User: How does an antibody grip a site where greasy side chains sit among acids, bases and loop backbone that can take hydrogen bonds? The target is an Ig-like domain of rat muscle, skeletal receptor tyrosine kinase (MuSK), and the binder is an Fv.

Target sequence: PVITTPLETVDALVEEVATFMCAVESYPQPEISWTRNKILIKLFDTRYSIRENGQLLTILSVEDSDDGIYCCTANNGVGGAVESCGALQ

Starting Fv: VH: QVQLQQSGPRLVRPSQTLSLTCAISGDSISTRGVVWSWIRQSPSRGLEWLGRTIYYARFFNDYAVSVKSRITVNPDTSRNQFTLQLNSVTPEDTALYYCAREETEDHSQFLLYWGQGTLVTVSS VL: QSALTQPASVSGSPGQSITISCTGTSSDVRPLESVSWYQQHPDKAPKVLLYDVSERPSGVSSRFSGSKSGNTASLTISGLQAEDQADYHCSSVTSNSEWVFGGGTKLTVL

Backbone model:
Amino acid sequence: PVITTPLETVDALVEEVATFMCAVESYPQPEISWTRNKILIKLFDTRYSIRENGQLLTILSVEDSDDGIYCCTANNGVGGAVESCGALQ
Amino acid sequence: QVQLQQSGPRLVRPSQTLSLTCAISGDSISTRGVVWSWIRQSPSRGLEWLGRTIYYARFFNDYAVSVKSRITVNPDTSRNQFTLQLNSVTPEDTALYYCAREETEDHSQFLLYWGQGTLVTVSS
Amino acid sequence: QSALTQPASVSGSPGQSITISCTGTSSDVRPLESVSWYQQHPDKAPKVLLYDVSERPSGVSSRFSGSKSGNTASLTISGLQAEDQADYHCSSVTSNSEWVFGGGTKLTVL
């Protein structure tokens, strides 16, 4: 897979929404996962909304504790996985 | 104790809007981080998640891709309820509709509290 | 067209153990990360039995257990009882954070 939109640093105020986009071109369709500070973000975590087949991560109502390095990893089972990271400030 | 009480019509004509209400007792719809969902069940598709609303300083909605162009979930804090609106219905929208509240344990979620179900038939 | 495949029916006798499978068949549910199981009696809403593959909510009998291997999750009901006769649904979450459910399995207790 190829990440076509690398993550960028996002600035957000407390209680605002913060969004990371990880656009991926892949055949077959990739599995996309997200981490914050190297800890996997669970798909059920209600603080996060994941849309667009895993490519869009939205942090609902940002808190001071959300600061960190966010990474997306895309893997299609054929080549090596690819990763992109950005910071939330 | 959390309870979900549903209301709404049993028969809707094709092309019209299906509208259902889920009234909440024992909790507040604006409890921070609590997820309120609509699910439907039909013989042909089984259980099908439709969408949710969740409160974090304001309400955020997520909808299933299959219905996102037609669905709206409307929270109502003054009445402590949330509604489902599904536009442009067809007979394939005939189903038993449930509202539900997600529960979180150990960073995992499951659908613990369910309404009683409302059978909606879409027919001429 | 469910992304999770279950057998349409299973049967067993009281006291026996039975197993119901749930297999992820599309890339947006593979690998199965978190699987829940719901029991549904006629004219009743579903009731959660297991979440996160094998965890039981408070009040659910230890006769219900779960496991996962690869893209297949299993619900095992030991010491089968007449009241276990019901429909059983597995569920998981897609890569788009949507709940998906299997087509359901009708358990008949003979």

Expert: It has to match each patch with suitable chemistry. Every structure and binding outcome here comes from computation, not experiment. H: and L: mark the binder's heavy and light chains, unprefixed residues belong to the target, and numbering is sequential along each chain.

At the start, the third loops of both chains cover the hydrophobic Leu43 and Phe44 patch, while the second heavy loop lies against Val17, Thr46 and Leu60. H:Arg32 forms a salt bridge with Glu63, as L:Glu98 does with Arg51. Each step modifies the best design so far, the incumbent.

User: What does H:Y56F + L:R30G do?

Expert: Computed binding goes down. H:Tyr56, in the second heavy loop, hydrogen-bonds to Thr46 and rests against Arg47, Leu60 and Ser61, while L:Arg30 only grazes Glu31. The swaps remove a hydroxyl and a charge, but the variant cannot be placed reliably, so neither can be singled out.

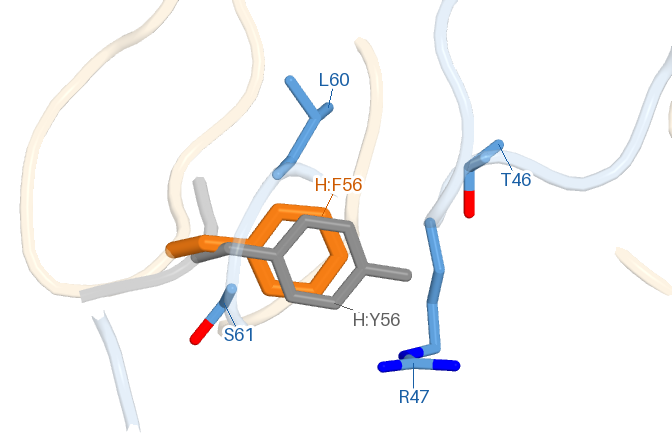
H:Y56F beside Thr46, Arg47, Leu60 and Ser61, with the old side chain gray, the new one orange and target residues blue. These views use one predicted model apiece and draw its polar contacts as dashes; only those that persist from model to model count as bonds in the text.

User: And H:R58L + L:N96Q?

Expert: That also sends computed binding down. H:Arg58 hardly reaches Val17, but L:Asn96, in the third light loop, holds Arg51 and hydrogen-bonds to the backbone of Glu52 and Asn53. Glutamine's extra carbon may misplace the amide, though that is a guess with paired swaps and no dependable structure.

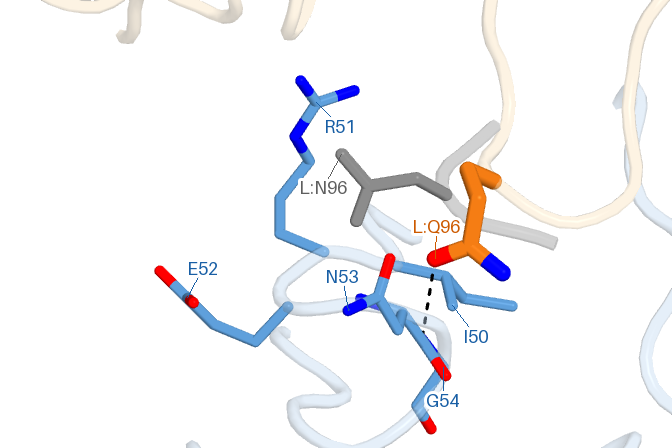
L:N96Q with the target stretch from Ile50 to Gly54.

User: What about H:Y56H + L:N96L?

Expert: Computed binding goes down, and no clear binding arrangement emerges. Histidine has less reach toward Thr46 than tyrosine, and leucine's side chain cannot hydrogen-bond to the Glu52 and Asn53 backbone. Either could matter.

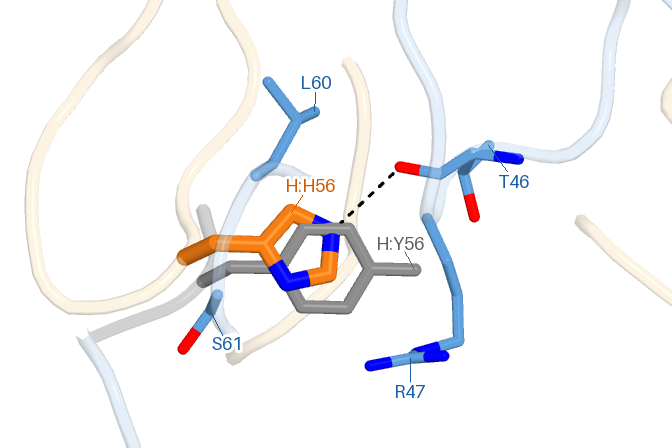
H:Y56H near Thr46, Arg47, Leu60 and Ser61.

User: How does H:Q109I + L:N96E fare?

Expert: With this pair, computed binding goes down. H:Gln109, in the third heavy loop, lies against Phe44 and Thr46; the replacements' contacts are uncertain. Glutamate might seem suited to Arg51, but its side chain cannot donate hydrogen bonds as asparagine's does. Branched isoleucine could also be responsible.

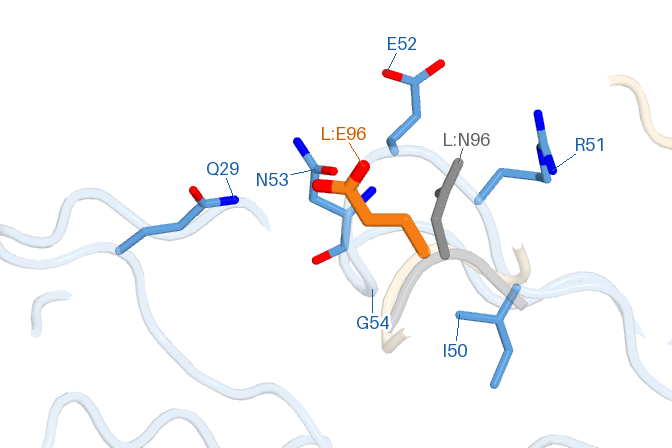
L:N96E laid onto the earlier pose, with Gln29 and Ile50 through Gly54.

User: And H:F60L alone?

Expert: Computed binding goes down. H:Phe60, in the second heavy loop, covers Val17 and Leu60, and the leucine variant has no trustworthy placement. Hydrophobicity alone seems insufficient here, so shape or reach may count.

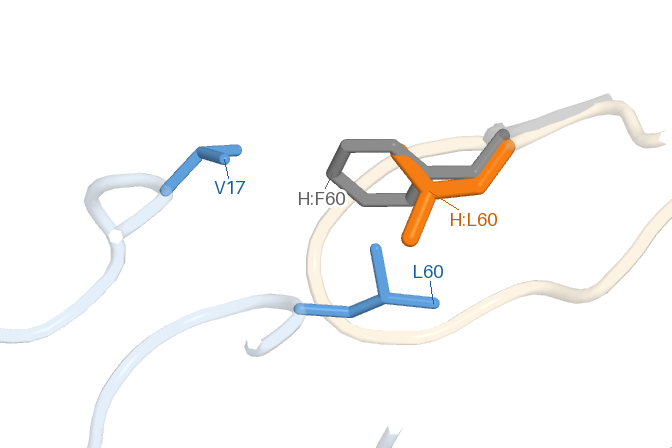
H:F60L laid onto the earlier pose beside Val17 and Leu60.

User: What happens with H:F60M + L:S27R?

Expert: Computed binding holds about level, and the incumbent stays. Methionine keeps the contacts with Val17 and Leu60. In the first light loop, serine brushes Glu31, whereas arginine brushes Pro28 and Gln29. Elsewhere, H:Arg58 gains a hydrogen bond to the Glu15 backbone and L:Trp99 leaves Phe44, perhaps an even trade.

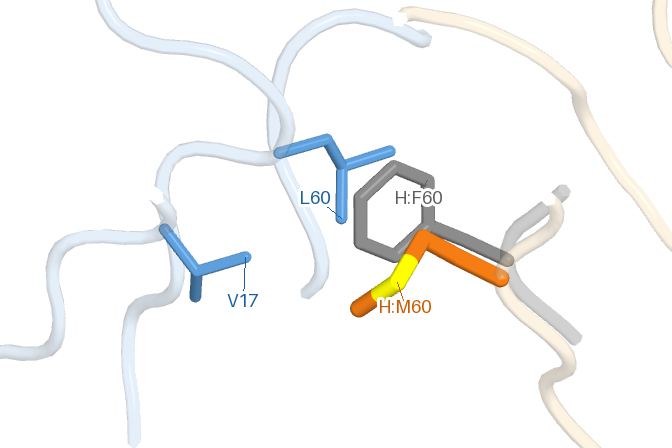
H:F60M with Val17 and Leu60.

User: How about H:Y56F + L:S97A?

Expert: Down goes computed binding, leaving no reliable pose. Each swap deletes a hydroxyl: the tyrosine's bonds to Thr46, while L:Ser97 merely skims Leu43 and Ile50. Their effects cannot be separated.

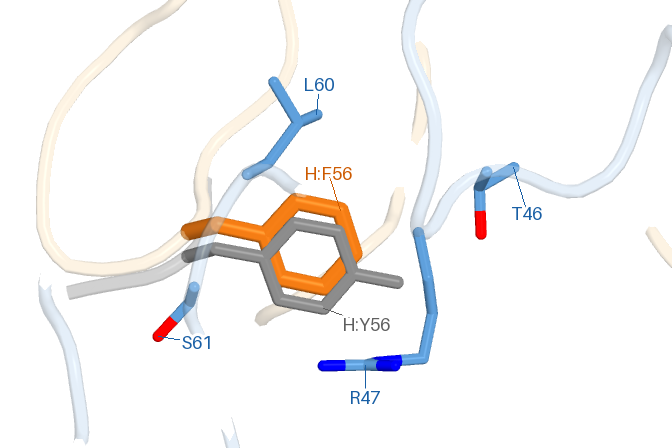
H:Y56F among Thr46, Arg47, Leu60 and Ser61.

User: What does H:R32T do?

Expert: Computed binding goes down. H:Arg32, in the first heavy loop, pairs with Glu63. The new arrangement is unresolved, but short, neutral threonine cannot form a salt bridge, which probably explains the loss.

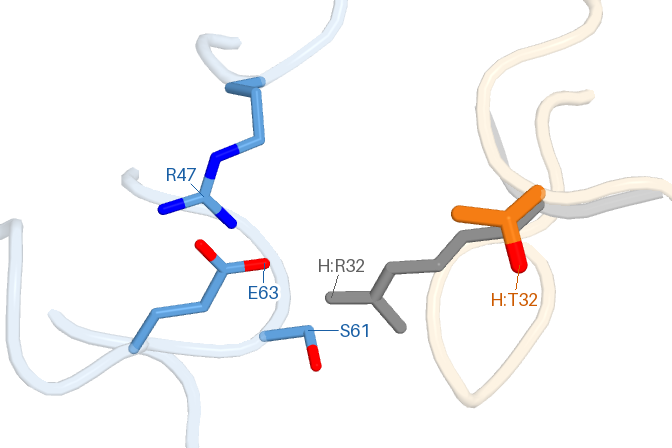
H:R32T laid onto the earlier pose near Arg47, Ser61 and Glu63.

User: And H:R32L?

Expert: Again computed binding goes down, with no convincing placement. Leucine offers more bulk than threonine but no charge for Glu63. Together these swaps suggest that the position needs a positive side chain.

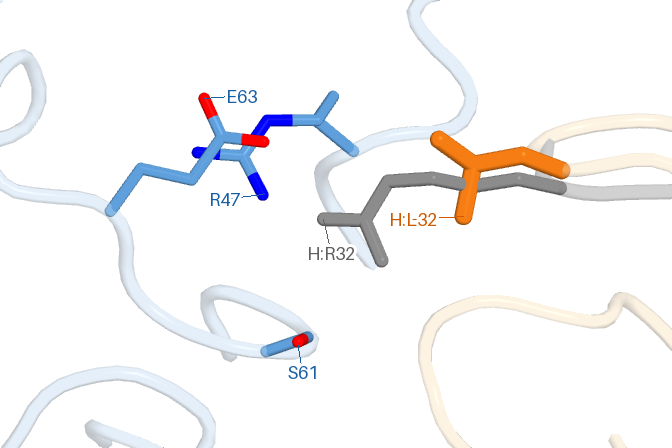
H:R32L laid onto the earlier pose, with Arg47, Ser61 and Glu63.

User: What comes of H:F60M + L:S97I?

Expert: The pair takes computed binding down, and its contacts cannot be read. Methionine is tolerated alongside L:S27R, so suspicion falls on isoleucine fitting poorly beside Leu43 and Ile50. Neither swap is tested alone, however.

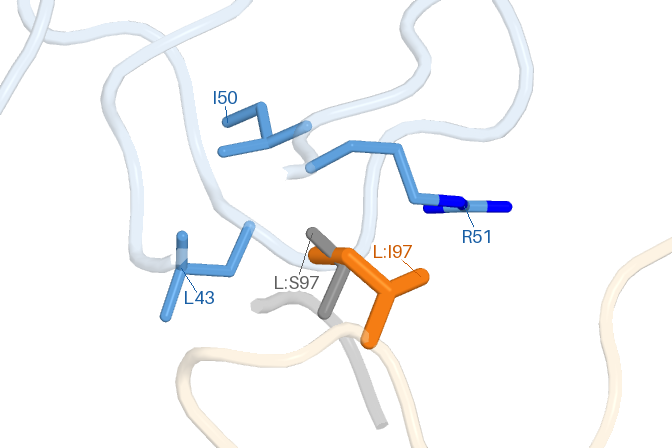
L:S97I beside Leu43, Ile50 and Arg51.

User: How does H:Q109R do?

Expert: Computed binding goes up, making this the incumbent. Like glutamine, arginine lies against Phe44 and Thr46. H:His107 now meets Phe44 too, while L:Val93 and L:Trp99 lose their packing on that patch. Arginine's long chain and flat, charged tip may suit an aromatic ring with polar surroundings, though the contacts alone do not explain the gain.

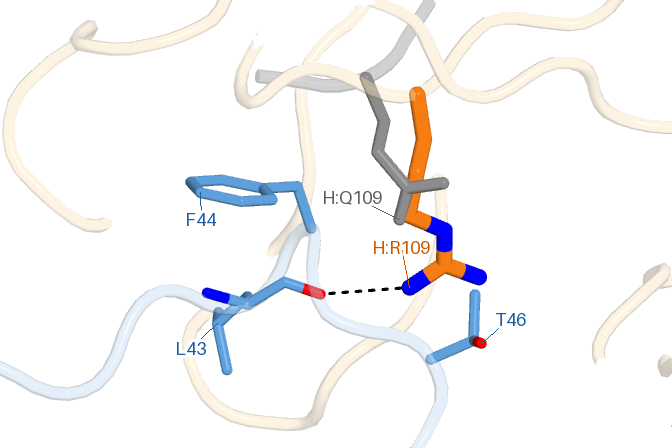
H:Q109R with Leu43, Phe44 and Thr46.

User: What about H:F60H on that design?

Expert: Computed binding goes up, and the swap is kept. Histidine gives up Val17 but stays against Leu60 and hydrogen-bonds to its backbone. A ring that also offers a polar bond seems to suit this spot, even though H:Arg32 now sits near the like-charged Arg47.

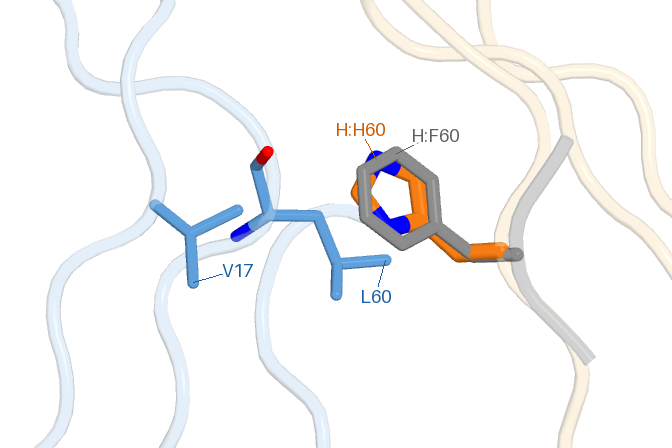
H:F60H beside Val17 and Leu60.

User: And L:V93L + L:T94N?

Expert: This step moves computed binding up, so both swaps carry forward. In the third light loop, L:Val93 scarcely reaches Leu43, whereas the longer leucine settles against it. L:Glu33 also gains packing on Leu43 and a bond to its backbone. L:Asn94 stays as peripheral as threonine, making leucine the likelier, though unproven, contributor.

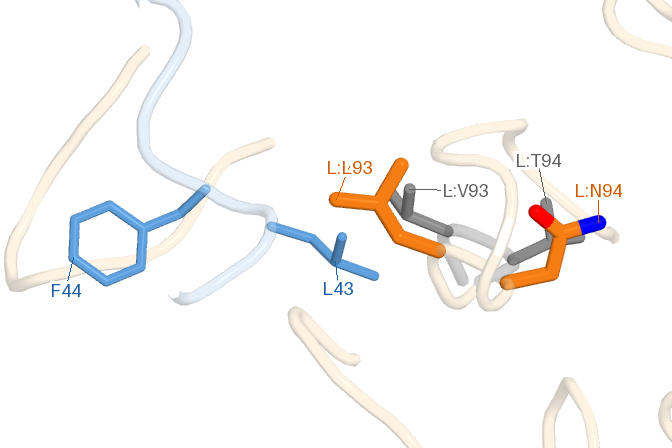
L:V93L + L:T94N with Leu43 and Phe44.

User: What does H:Y56F + L:S97K give?

Expert: Computed binding goes down. H:Phe56 still lies against Thr46, Arg47 and Leu60, but loses the Thr46 hydrogen bond and the Ser61 contact. Lysine reaches much farther than serine, meeting Leu43 and Ile50 and bonding to the backbone of Leu43, Asp45 and Tyr48. Burying its charge may cost more than those bonds repay, or phenylalanine may be the liability.

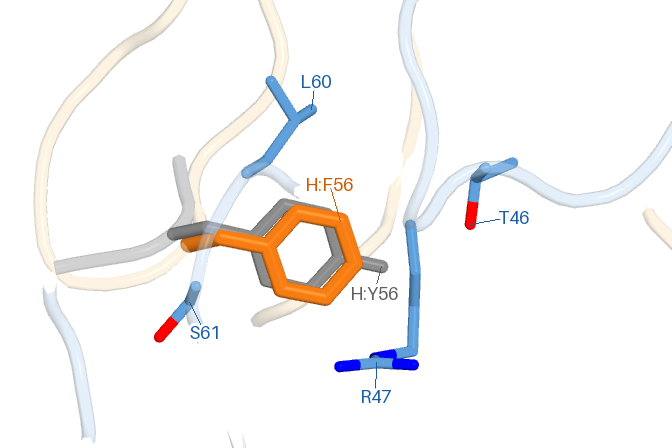
H:Y56F shown with Thr46, Arg47, Leu60 and Ser61.

User: What if the side chain is removed, with H:Y56G?

Expert: Computed binding is essentially unchanged, so tyrosine stays. Glycine only skims Leu60 and Ser61, but H:Ile54 moves onto Leu60, and H:Arg32 trades Glu63 for Glu15 while bonding to Ser61. H:Arg109 and L:Glu33 lose their bonds to the Leu43 backbone. The neighbors appear to compensate, so the Thr46 hydrogen bond is not indispensable in this background.

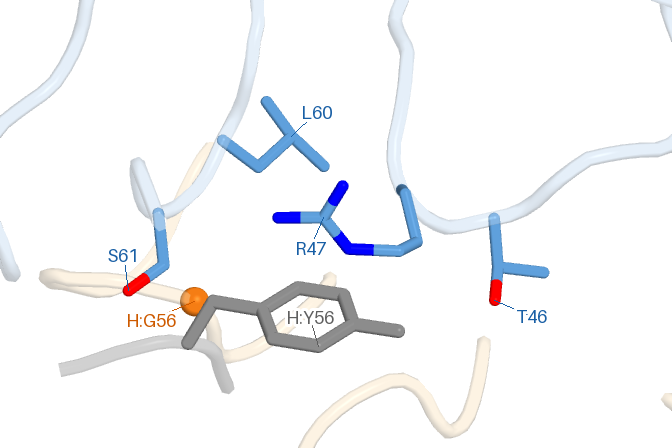
H:Y56G near Thr46, Arg47, Leu60 and Ser61.

User: And H:S108D?

Expert: There is no real shift in computed binding, and the swap is not kept. Serine and aspartate both sit at the fringe of Phe44, where the added charge seemingly has little to act on.

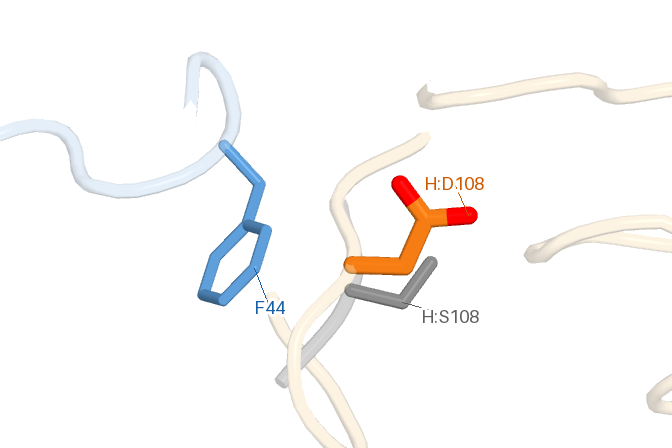
H:S108D beside Phe44.

User: How does H:Y56R + L:S27R fare?

Expert: Computed binding goes up, giving a new incumbent. H:Arg56 keeps the packing against Thr46, Arg47 and Leu60, and bonds to both the side chain and backbone of Thr46. Where serine only brushes Glu31, L:Arg27 forms a salt bridge, bonds to the Asn75 backbone and leans on Asn76.

Elsewhere, H:Ile54 meets Leu60, H:Arg58 bonds to the Glu15 backbone, and H:Arg109 shifts its bond from the backbone of Leu43 to that of Phe44. Long hydrogen-bond donors plausibly suit both spots, but neither swap is isolated.

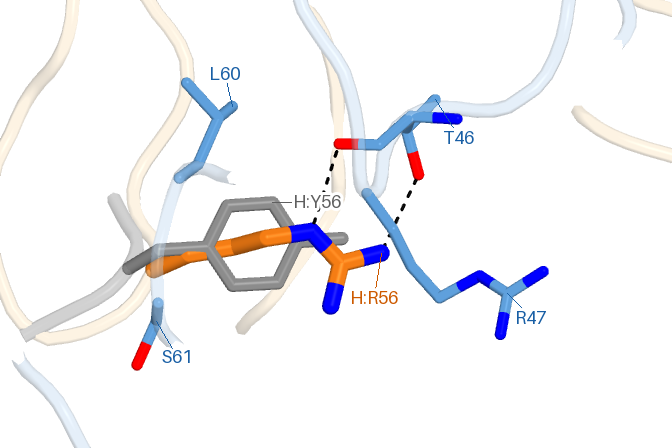
H:Y56R with Thr46, Arg47, Leu60 and Ser61.

User: What about H:H107D?

Expert: Computed binding stays about the same, and the incumbent stands. Aspartate rests against Phe44 as histidine does, suggesting that this contact needs no ring.

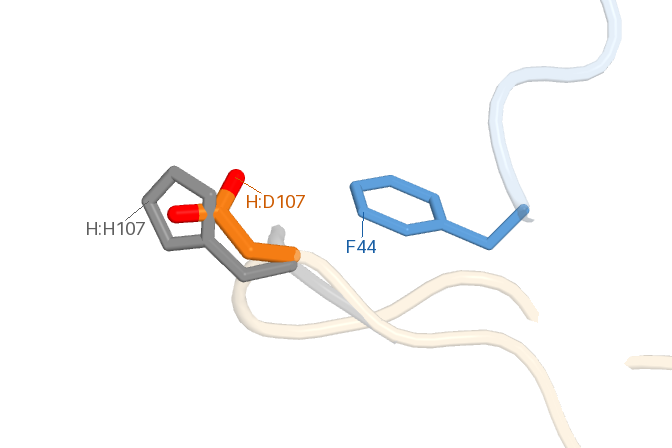
H:H107D next to Phe44.

User: Which design is best overall, and what does this target want?

Expert: The best carries H:Y56R + H:F60H + H:Q109R + L:S27R + L:V93L + L:T94N, and its computed binding is far above the start's.

Final Fv: VH: QVQLQQSGPRLVRPSQTLSLTCAISGDSISTRGVVWSWIRQSPSRGLEWLGRTIYRARFHNDYAVSVKSRITVNPDTSRNQFTLQLNSVTPEDTALYYCAREETEDHSRFLLYWGQGTLVTVSS VL: QSALTQPASVSGSPGQSITISCTGTSRDVRPLESVSWYQQHPDKAPKVLLYDVSERPSGVSSRFSGSKSGNTASLTISGLQAEDQADYHCSSLNSNSEWVFGGGTKLTVL

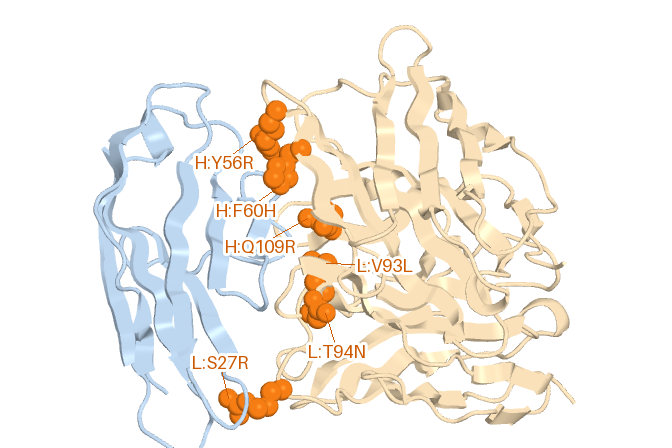
The whole final complex, with the target pale blue, the binder pale orange and side chains that differ from the start as orange spheres.

The predictions favor covering Leu43 and Phe44 with long side chains, here H:Arg109 and L:Leu93, while bonding to that loop's backbone. Around Thr46 and Leu60, they favor residues that combine packing with polarity, H:Arg56 and H:His60, although the histidine's hydrogen bond is absent from the final model.

They also favor matched charges: H:Arg32 with Glu63, L:Arg27 with Glu31, and L:Glu98 and framework H:Asp62 with Arg51. Along the backbone from Ile50 to Asn53, small polar L:Asn96 and L:Ser97 fit. Every variant replacing either lowers computed binding, though always alongside another swap.

On these predictions, avoid removing the charge of H:Arg32 or putting leucine at H:60, and be wary of phenylalanine or histidine at H:56, which appear only in losing pairs. Aspartate at H:107 or H:108 brings no predicted benefit.